Designing a minibinder against a DinB-like protein from Paenibacillus

The target was a DinB-like domain-containing protein from Paenibacillus, possibly a single domain of it.

Target sequence: MENNRQIRSNIWNTVEDLSDMQINTRVEEGKWTIAQVLEHLYLMEKAITASMSRELNGGEIRPAEEKNFFLTLDRSRSVPAPAPLVPAEGFYTMNELKDKLGESRRTIEELLAGIPDEELAQRSFLHPVFGLMDLRQWLTFIGVHEQRHWGQIEELKMGLPPEE

Starting 84-residue binder: SLRLSEEKLEELFAKVNNEDDYLFLAMLFDTLQMLIEFMNENGDDEEKEEFVEEMAERVREVFREQFGDDFDDFDDEFFKRLFQ

The two are predicted to dock like this:
């Protein structure tokens, strides 16, 4: 969780000086706005947390094999046009997104509080590409996923029209 | 360059009817998009073709594990056509 907190802090530092209008500005047709990227991070963390909660409350012991694929998903180039499948169209405020991402982070931190890493390694559920991943690997995935989208946010920010 | 087919993705989403399955497919799309960007930056044509074959097979195997036979009406060619 410490690395994930640092990555989240970097995202907020990048967007903290932007207005609600700026985070909802479509820099390029077919790509998400900064606000939509932030909403996507919320939906992803919320979904992973719900699956972790189900596995912790009654899941079978299913250790996972070591994974290396998502360690190569570090910061890279701009993201192409995403499917419009998770974040809704519409206007998001910065305060709304801060509340959502704060809640999803608080929920996962409360869920994992007091659970040793060894117990997290004993529960697993499927990732649609990487296959079976244990809860430690899922926690790492949240960080890698947010770090990649942090790079996307930085590029979108560079594309914003100048403020007056 | 490789990209994901919006048409084929819509066909997958049309088959699911609950929030957990929608989010599973959304995670699939997001992860494939990341891997496609990596391949577009780093792979030659042969490596991209091999990537498509391997990813299509892997995704189909994971779908079988997650959904059982519910997606068996989508054949190997469908999963390859996710990549264009």
């Amino acid at each position: 969780m410490e690395n994930n907190r640092q990555i989240r802090s970097n995202i907020w530092n990048t967007v903290e000086d932007l207005s609600d209008m700026q985070i909802n500005t479509r820099v390029e047709e077919g790509k998400w706005t900064i606000a939509q990227v932030l909403e996507h991070l919320y939906l992803m963390e919320k979904a992973i947390t719900a699956s972790m909660s189900r596995e912790l409350n009654g899941g079978e012991i299913r250790p996972a094999e070591e994974k290396n694929f998502f360690l190569t998903l570090d910061r890279s180039r701009s993201v192409p046009a995403p499917a419009p499948l998770v974040p809704a169209e519409g206007f998001y405020t910065m305060n709304e997104l801060k509340d959502k991402l704060g809640e999803s982070r608080r929920t996962i931190e409360e869920l994992l509080a007091g659970i040793p890493d060894e117990e997290l390694a004993q529960r697993s559920f499927l990732h649609p590409v990487f296959g079976l991943m244990d809860l430690r690997q899922w926690l790492t995935f949240i960080g890698v996923h947010e770090q990649r989208h942090w790079g996307q946010i930085e590029e979108l920010k560079m594309g914003l029209p100048p403020e007056e | 360059s490789l990209r994901l087919s919006e048409e084929k993705l819509e066909e997958l989403f049309a088959k699911v009817n609950n929030e957990d399955d929608y989010l599973f497919l959304a995670m699939l799309f997001d992860t494939l998009q990341m891997l496609i960007e990596f391949m577009n930056e780093n792979g030659d044509d042969e490596e991209k073709e091999e990537f498509v074959e391997e990813m299509a097979e892997r995704v189909r195997e994971v779908f079988r594990e997650q959904f059982g036979d519910d997606f068996d009406d989508f054949d190997d060619e469908f999963f390859k056509r996710l990549f264009q």

The site combined helices and loops. The target's helices presented His40, His145 and His149, the nonpolar Met44, Ala47, Ile48, Trp138 and Phe141, and the basic Arg54 and Arg148. Beside them lay the stretch from Leu126 to Phe130 and a long loop including Thr72 and Leu85. The binder approached mainly with its second helix, helped by its third. All structures and binding outcomes here were computed, and none was measured in a laboratory.

The first design made Met34Glu in the binder's second helix, where methionine packed against the target's Leu73, His145 and Arg148. Its predicted hold was looser than that of the starting binder. No reliable pose emerged, so one can only suggest that, in this setting, the new charge did not repay the lost packing.

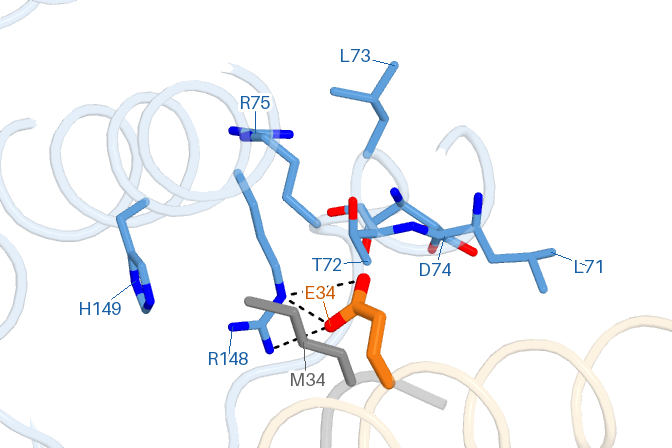
Met34Glu near target Leu73, Arg148 and His149, with the old side chain gray, the new one orange and target residues blue. The close-ups each come from a single predicted structure, whose polar contacts are dashed; the description keeps to bonds found in a majority of the models.

Next came Leu28Asn + Glu37Lys. Leu28 rested on the target's Pro128, while Glu37 touched Val79 and formed a salt bridge with Arg148. The pair was predicted to hinder binding severely, and the complex could not be placed with confidence. A lysine facing an arginine and a polar amide replacing a hydrophobic contact were both plausible culprits.

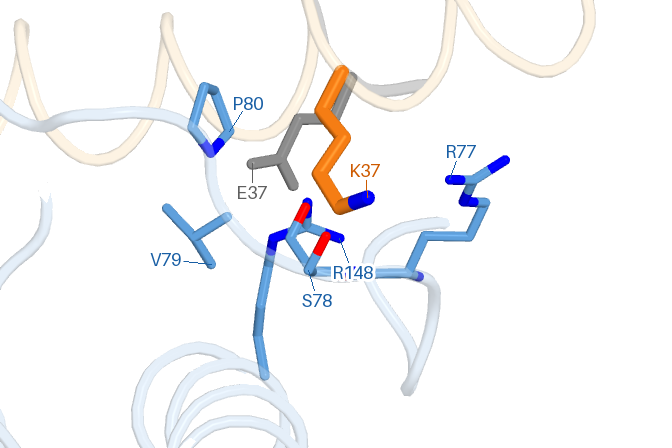
Glu37Lys, laid onto the earlier pose, near target Arg77, Val79 and Arg148.

Asp20Glu lengthened a binder side chain that paired with the target's Arg54. Modelled binding was on par with the starting design, which was kept. Glu20 retained the salt bridge while a few contacts shifted elsewhere, suggesting that either acid could reach the flexible arginine.

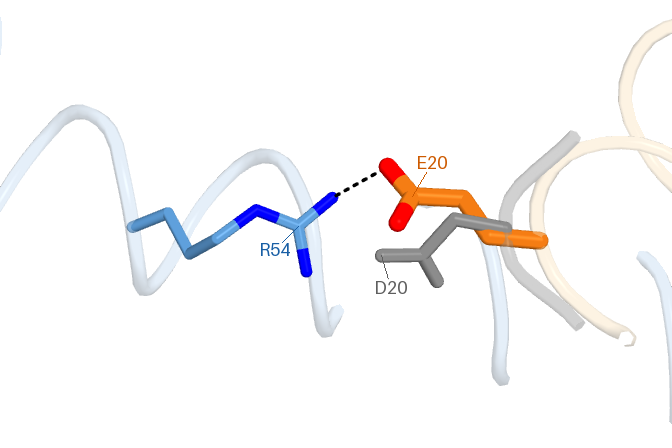
Asp20Glu beside target Arg54.

Met34Glu + Arg58His again replaced the methionine lying on Leu73, His145 and Arg148, along with a third-helix arginine that leaned on the target's Val129. This was expected to weaken the complex. The pose was uncertain, and since Met34Glu alone had fared similarly, little could be said about the histidine.

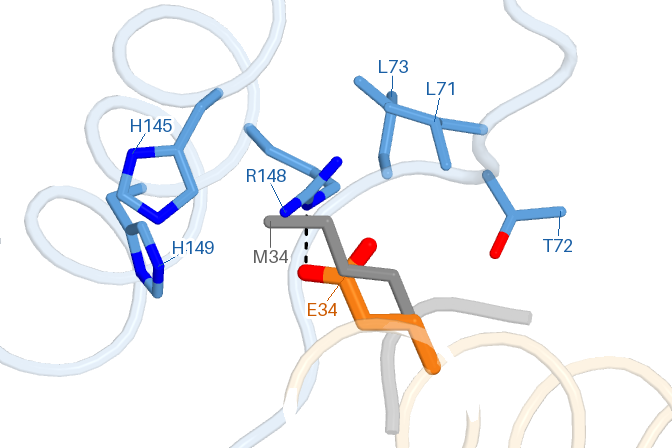
Met34Glu near target Leu73, His145 and Arg148.

In Met27Gln + Glu37Lys + Val62Leu, the binder's Met27 had sat among Met44, Ile48, His127, Pro128 and Trp138, Glu37 had paired with Arg148, and Val62 had touched Leu126 and Pro128. The variant was predicted to bind far less readily, with no dependable pose. Burying an amide in that largely nonpolar pocket may have been costly, though the charge reversal was equally suspect.

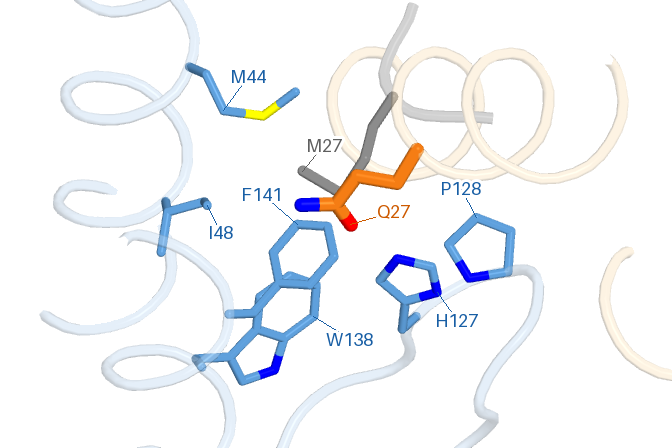
Met27Gln among target Met44, Ile48, Pro128 and Trp138.

Leu9Ile + Asp30Gln changed a first-helix residue with no lasting target contact and an aspartate that hydrogen-bonded to the target's His40, His145 and His149. The predicted hold was far looser, and the binder found no convincing position. Loss of the carboxylate at the histidines seemed the likelier cause, although Leu9Ile was not tested separately.

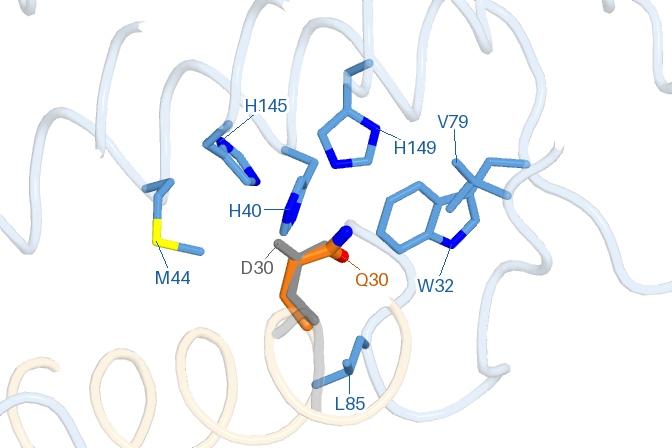
Asp30Gln facing target His40, His145 and His149.

Phe24Tyr + Phe38Gln + Val62Ile followed. The binder's Phe24 and Val62 both lay against Leu126 and Pro128, while Phe38 only grazed Thr72. The combination was computed to hinder binding greatly. Without a trustworthy pose, crowding around Pro128 by two larger side chains remained a guess.

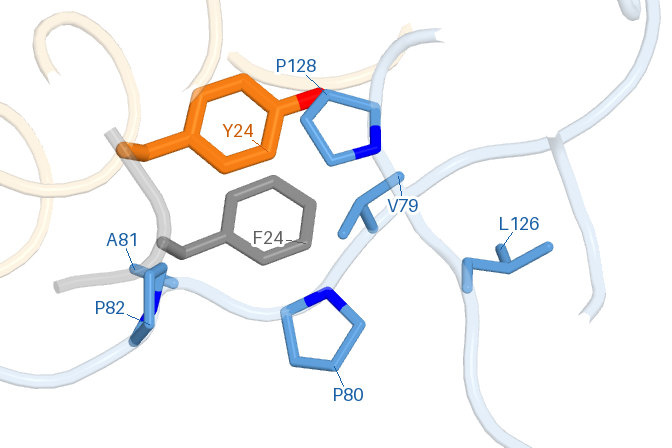
Phe24Tyr with target Leu126, Pro128 and the Val79 to Pro82 segment.

Glu65Arg altered a third-helix glutamate that bridged to the target's Arg62 and touched Leu126. Predicted binding was worse than that of the starting design. The pose was unresolved, but turning an attractive charge pair into a repulsive one offered a simple explanation.

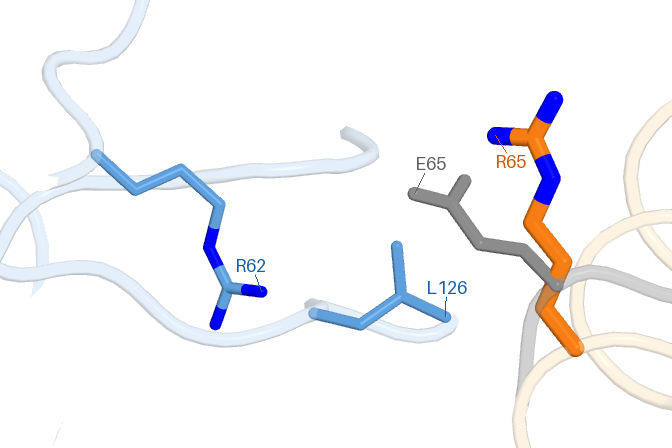
Glu65Arg near target Arg62 and Leu126.

Asp20Asn + Phe29Leu + Thr31Asp changed the partner of Arg54, a phenylalanine without steady target contact, and a threonine that hydrogen-bonded to His127 and nestled against Val129 and Phe130. It was expected to weaken the complex greatly, and gave no clear binding mode. Losing the salt bridge or pushing a charge against nonpolar residues could each have contributed.

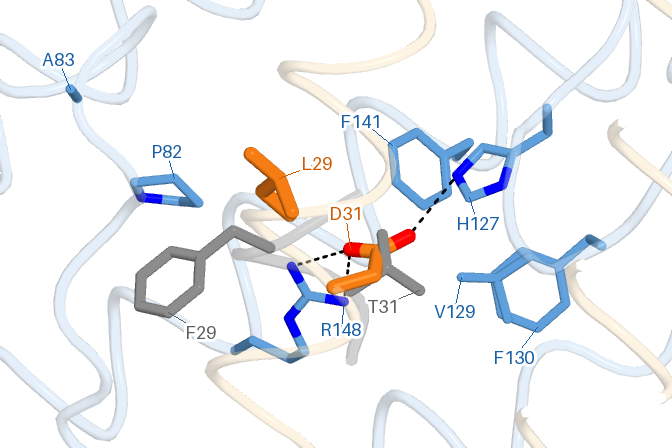
Thr31Asp and Phe29Leu, with target Pro82, Ala83, His127, Val129 and Phe130.

Leu23Phe + Met27Leu + Asp30Glu reworked one face of the second helix. Leu23 had touched the target's Ala47, Met27 had occupied the pocket by Met44 and Trp138, and Asp30 had engaged the histidine cluster. The binder was now predicted to bind more readily, and this became the best design so far. Phe23 reached Met44 and Leu85 as well as Ala47, Leu27 exchanged Ile48 for Phe141, and Glu30 kept the bonds to His40, His145 and His149. Fuller nonpolar packing around a preserved carboxylate probably helped, but the credit belonged to the set.

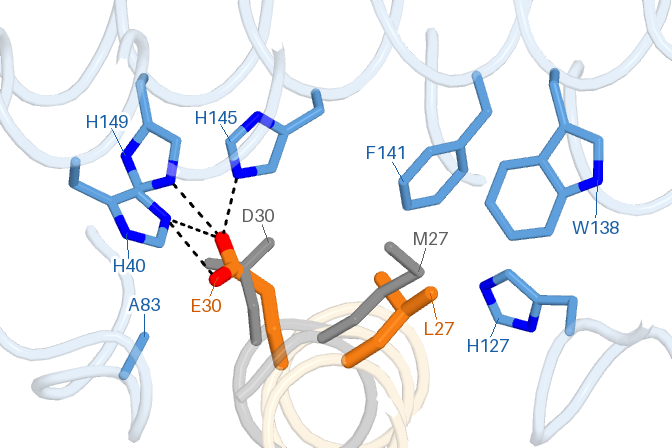
Asp30Glu and Met27Leu, with target His40, Trp138, Phe141, His145 and His149.

On that background came Phe24Met + Glu30Asn + Val62Ala, replacing the binder's histidine ligand and both its Phe24 and Val62 contacts with Leu126 and Pro128. The modelled hold was far looser, with no credible pose. As with glutamine earlier, a neutral amide may have been a poor substitute for the acid, though thinner packing on Pro128 could also have mattered.

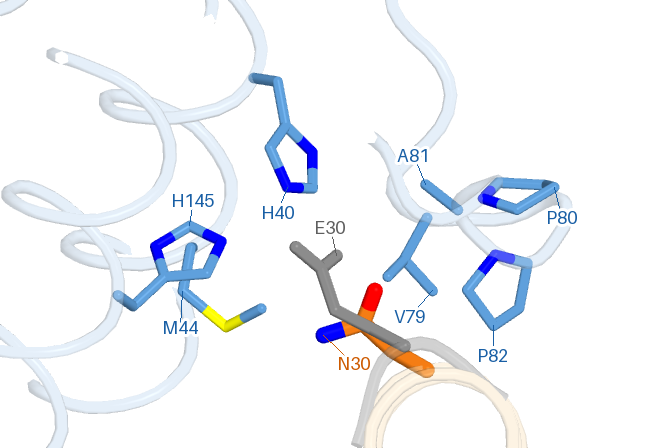
Glu30Asn near target His40, Met44 and His145.

Phe29Val shortened a binder side chain that by now lay on the target's Ala83 and Pro84. It was predicted to help binding and was carried forward. Val29 touched Pro82 instead, while Glu37 lost contact with Ser78 and Phe38 with Thr72. These contacts did not explain the gain, though a smaller residue may have let the loop settle more easily.

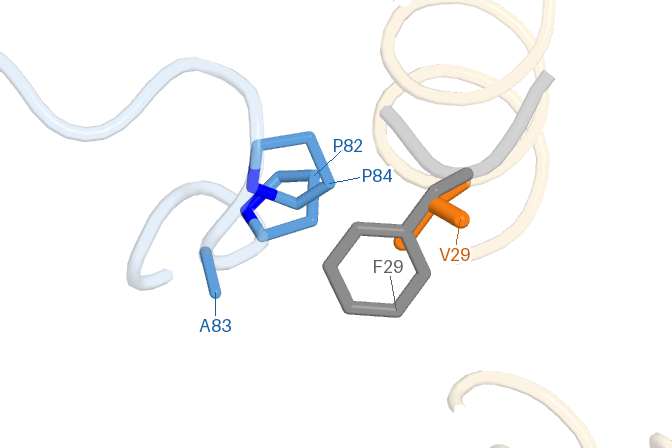
Phe29Val beside target Pro82, Ala83 and Pro84.

Met34Glu + Val62Asn replaced the methionine, now on the target's Leu73 and Arg148, and the valine on Leu126 and Pro128. Computed binding was better than that of the best design so far, and both substitutions were kept. Glu34 took over the Arg148 salt bridge from Glu37. Asn62 stayed against Pro128 and hydrogen-bonded to the backbone of Pro128 and Val129, something a hydrocarbon side chain cannot do. Since Met34Glu had been unfavorable in the starting binder, either the asparagine outweighed it or the intervening substitutions had made the glutamate more suitable.

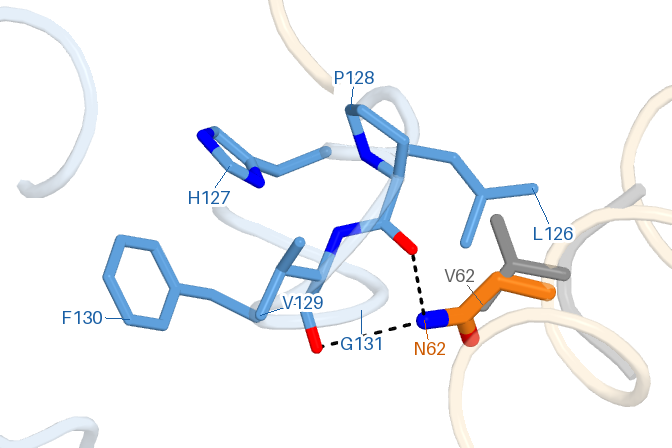
Val62Asn against the target segment from Leu126 to Gly131.

Phe24His + Leu27Ile + Leu28Met changed three binder residues around the target's Pro128. Phe24 also covered Leu126 and His127, and Leu27 reached Met44, His127, Trp138 and Phe141. The set was expected to weaken the complex. His24 no longer touched His127 and Ile27 missed Phe141, although Met28 stayed on Pro128. Asn62 also lost its bond to Val129, and Gln66 left Leu126, suggesting a slacker fit along this whole stretch.

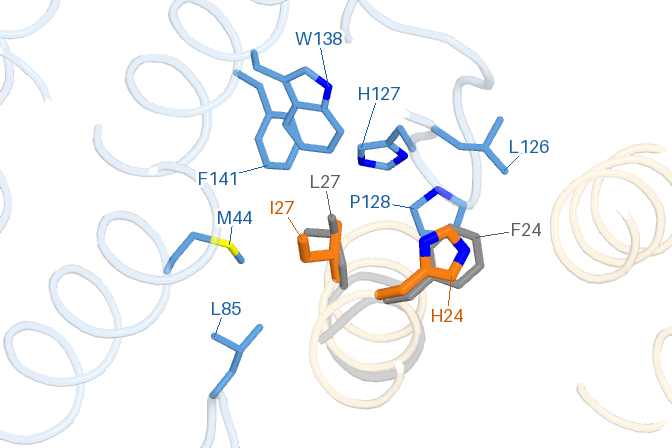
Leu27Ile and Phe24His, with target Met44, Leu126, His127, Pro128, Trp138 and Phe141.

Phe13Val altered a first-helix residue that had no persistent target contact in the best design so far. The variant was predicted to bind as before and was not adopted. Val13 brushed Pro82, as the binder's Leu25 and Ala26 came to rest on that proline, but these peripheral contacts apparently added little.

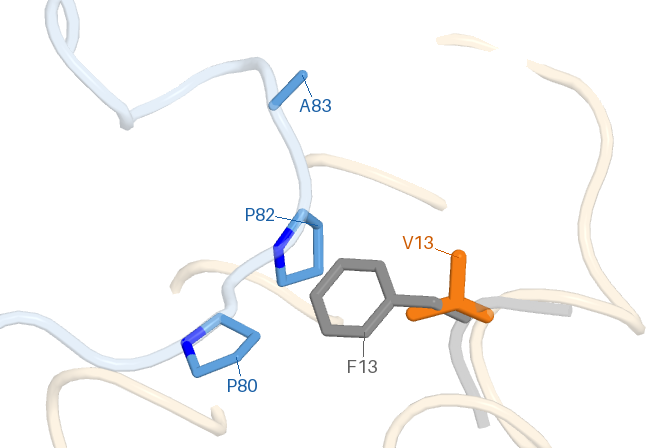
Phe13Val near target Pro80, Pro82 and Ala83.

Val29His returned to a binder position that no longer touched the target consistently. The predicted hold was neither firmer nor looser, so valine stayed. His29 packed on Ala81, and the position seemed to tolerate a polar ring.

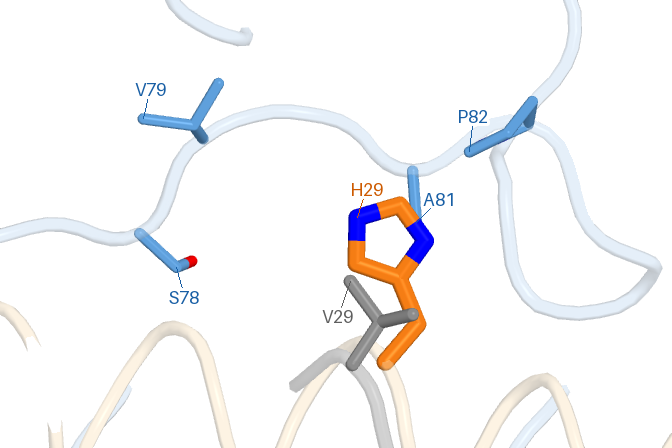
Val29His near target Val79, Ala81 and Pro82.

The best design overall carried Leu23Phe + Met27Leu + Phe29Val + Asp30Glu + Met34Glu + Val62Asn. It was predicted to bind far better than the starting binder, with a confidently modelled interface.

Final sequence: SLRLSEEKLEELFAKVNNEDDYFFLALLVETLQELIEFMNENGDDEEKEEFVEEMAERVRENFREQFGDDFDDFDDEFFKRLFQ

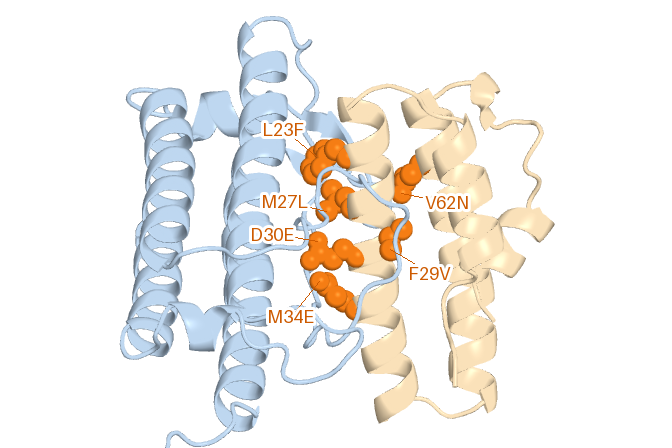
The final complex, with the target pale blue, the binder pale orange and the side chains that differ from the start as orange spheres.

The predictions favored a second helix that presented a carboxylate at binder position 30, here glutamate, to the target's His40, His145 and His149. Beside it they favored hydrophobic side chains, with Phe23 on Met44, Ala47, Ile48 and Leu85, and Leu27 reaching Trp138 and Phe141. The target's Leu126 to Phe130 stretch was best served by the binder's Phe24, Leu28, Thr31 and Leu32, with Asn62 bonding to its backbone. Around the rim, binder acids at 20, 34 and 65 met the target's Arg54, Arg148 and Arg62, although Glu34 was favorable only in combination. Position 29 did better with valine or histidine than with phenylalanine, and position 13 seemed permissive.

The predictions argued against positive charges facing those arginines, amides at binder positions 27 or 30, an acid at 31, and replacing Phe24. Apart from the charge reversal at 65, those warnings came from combined substitutions, so they are less certain for any one residue.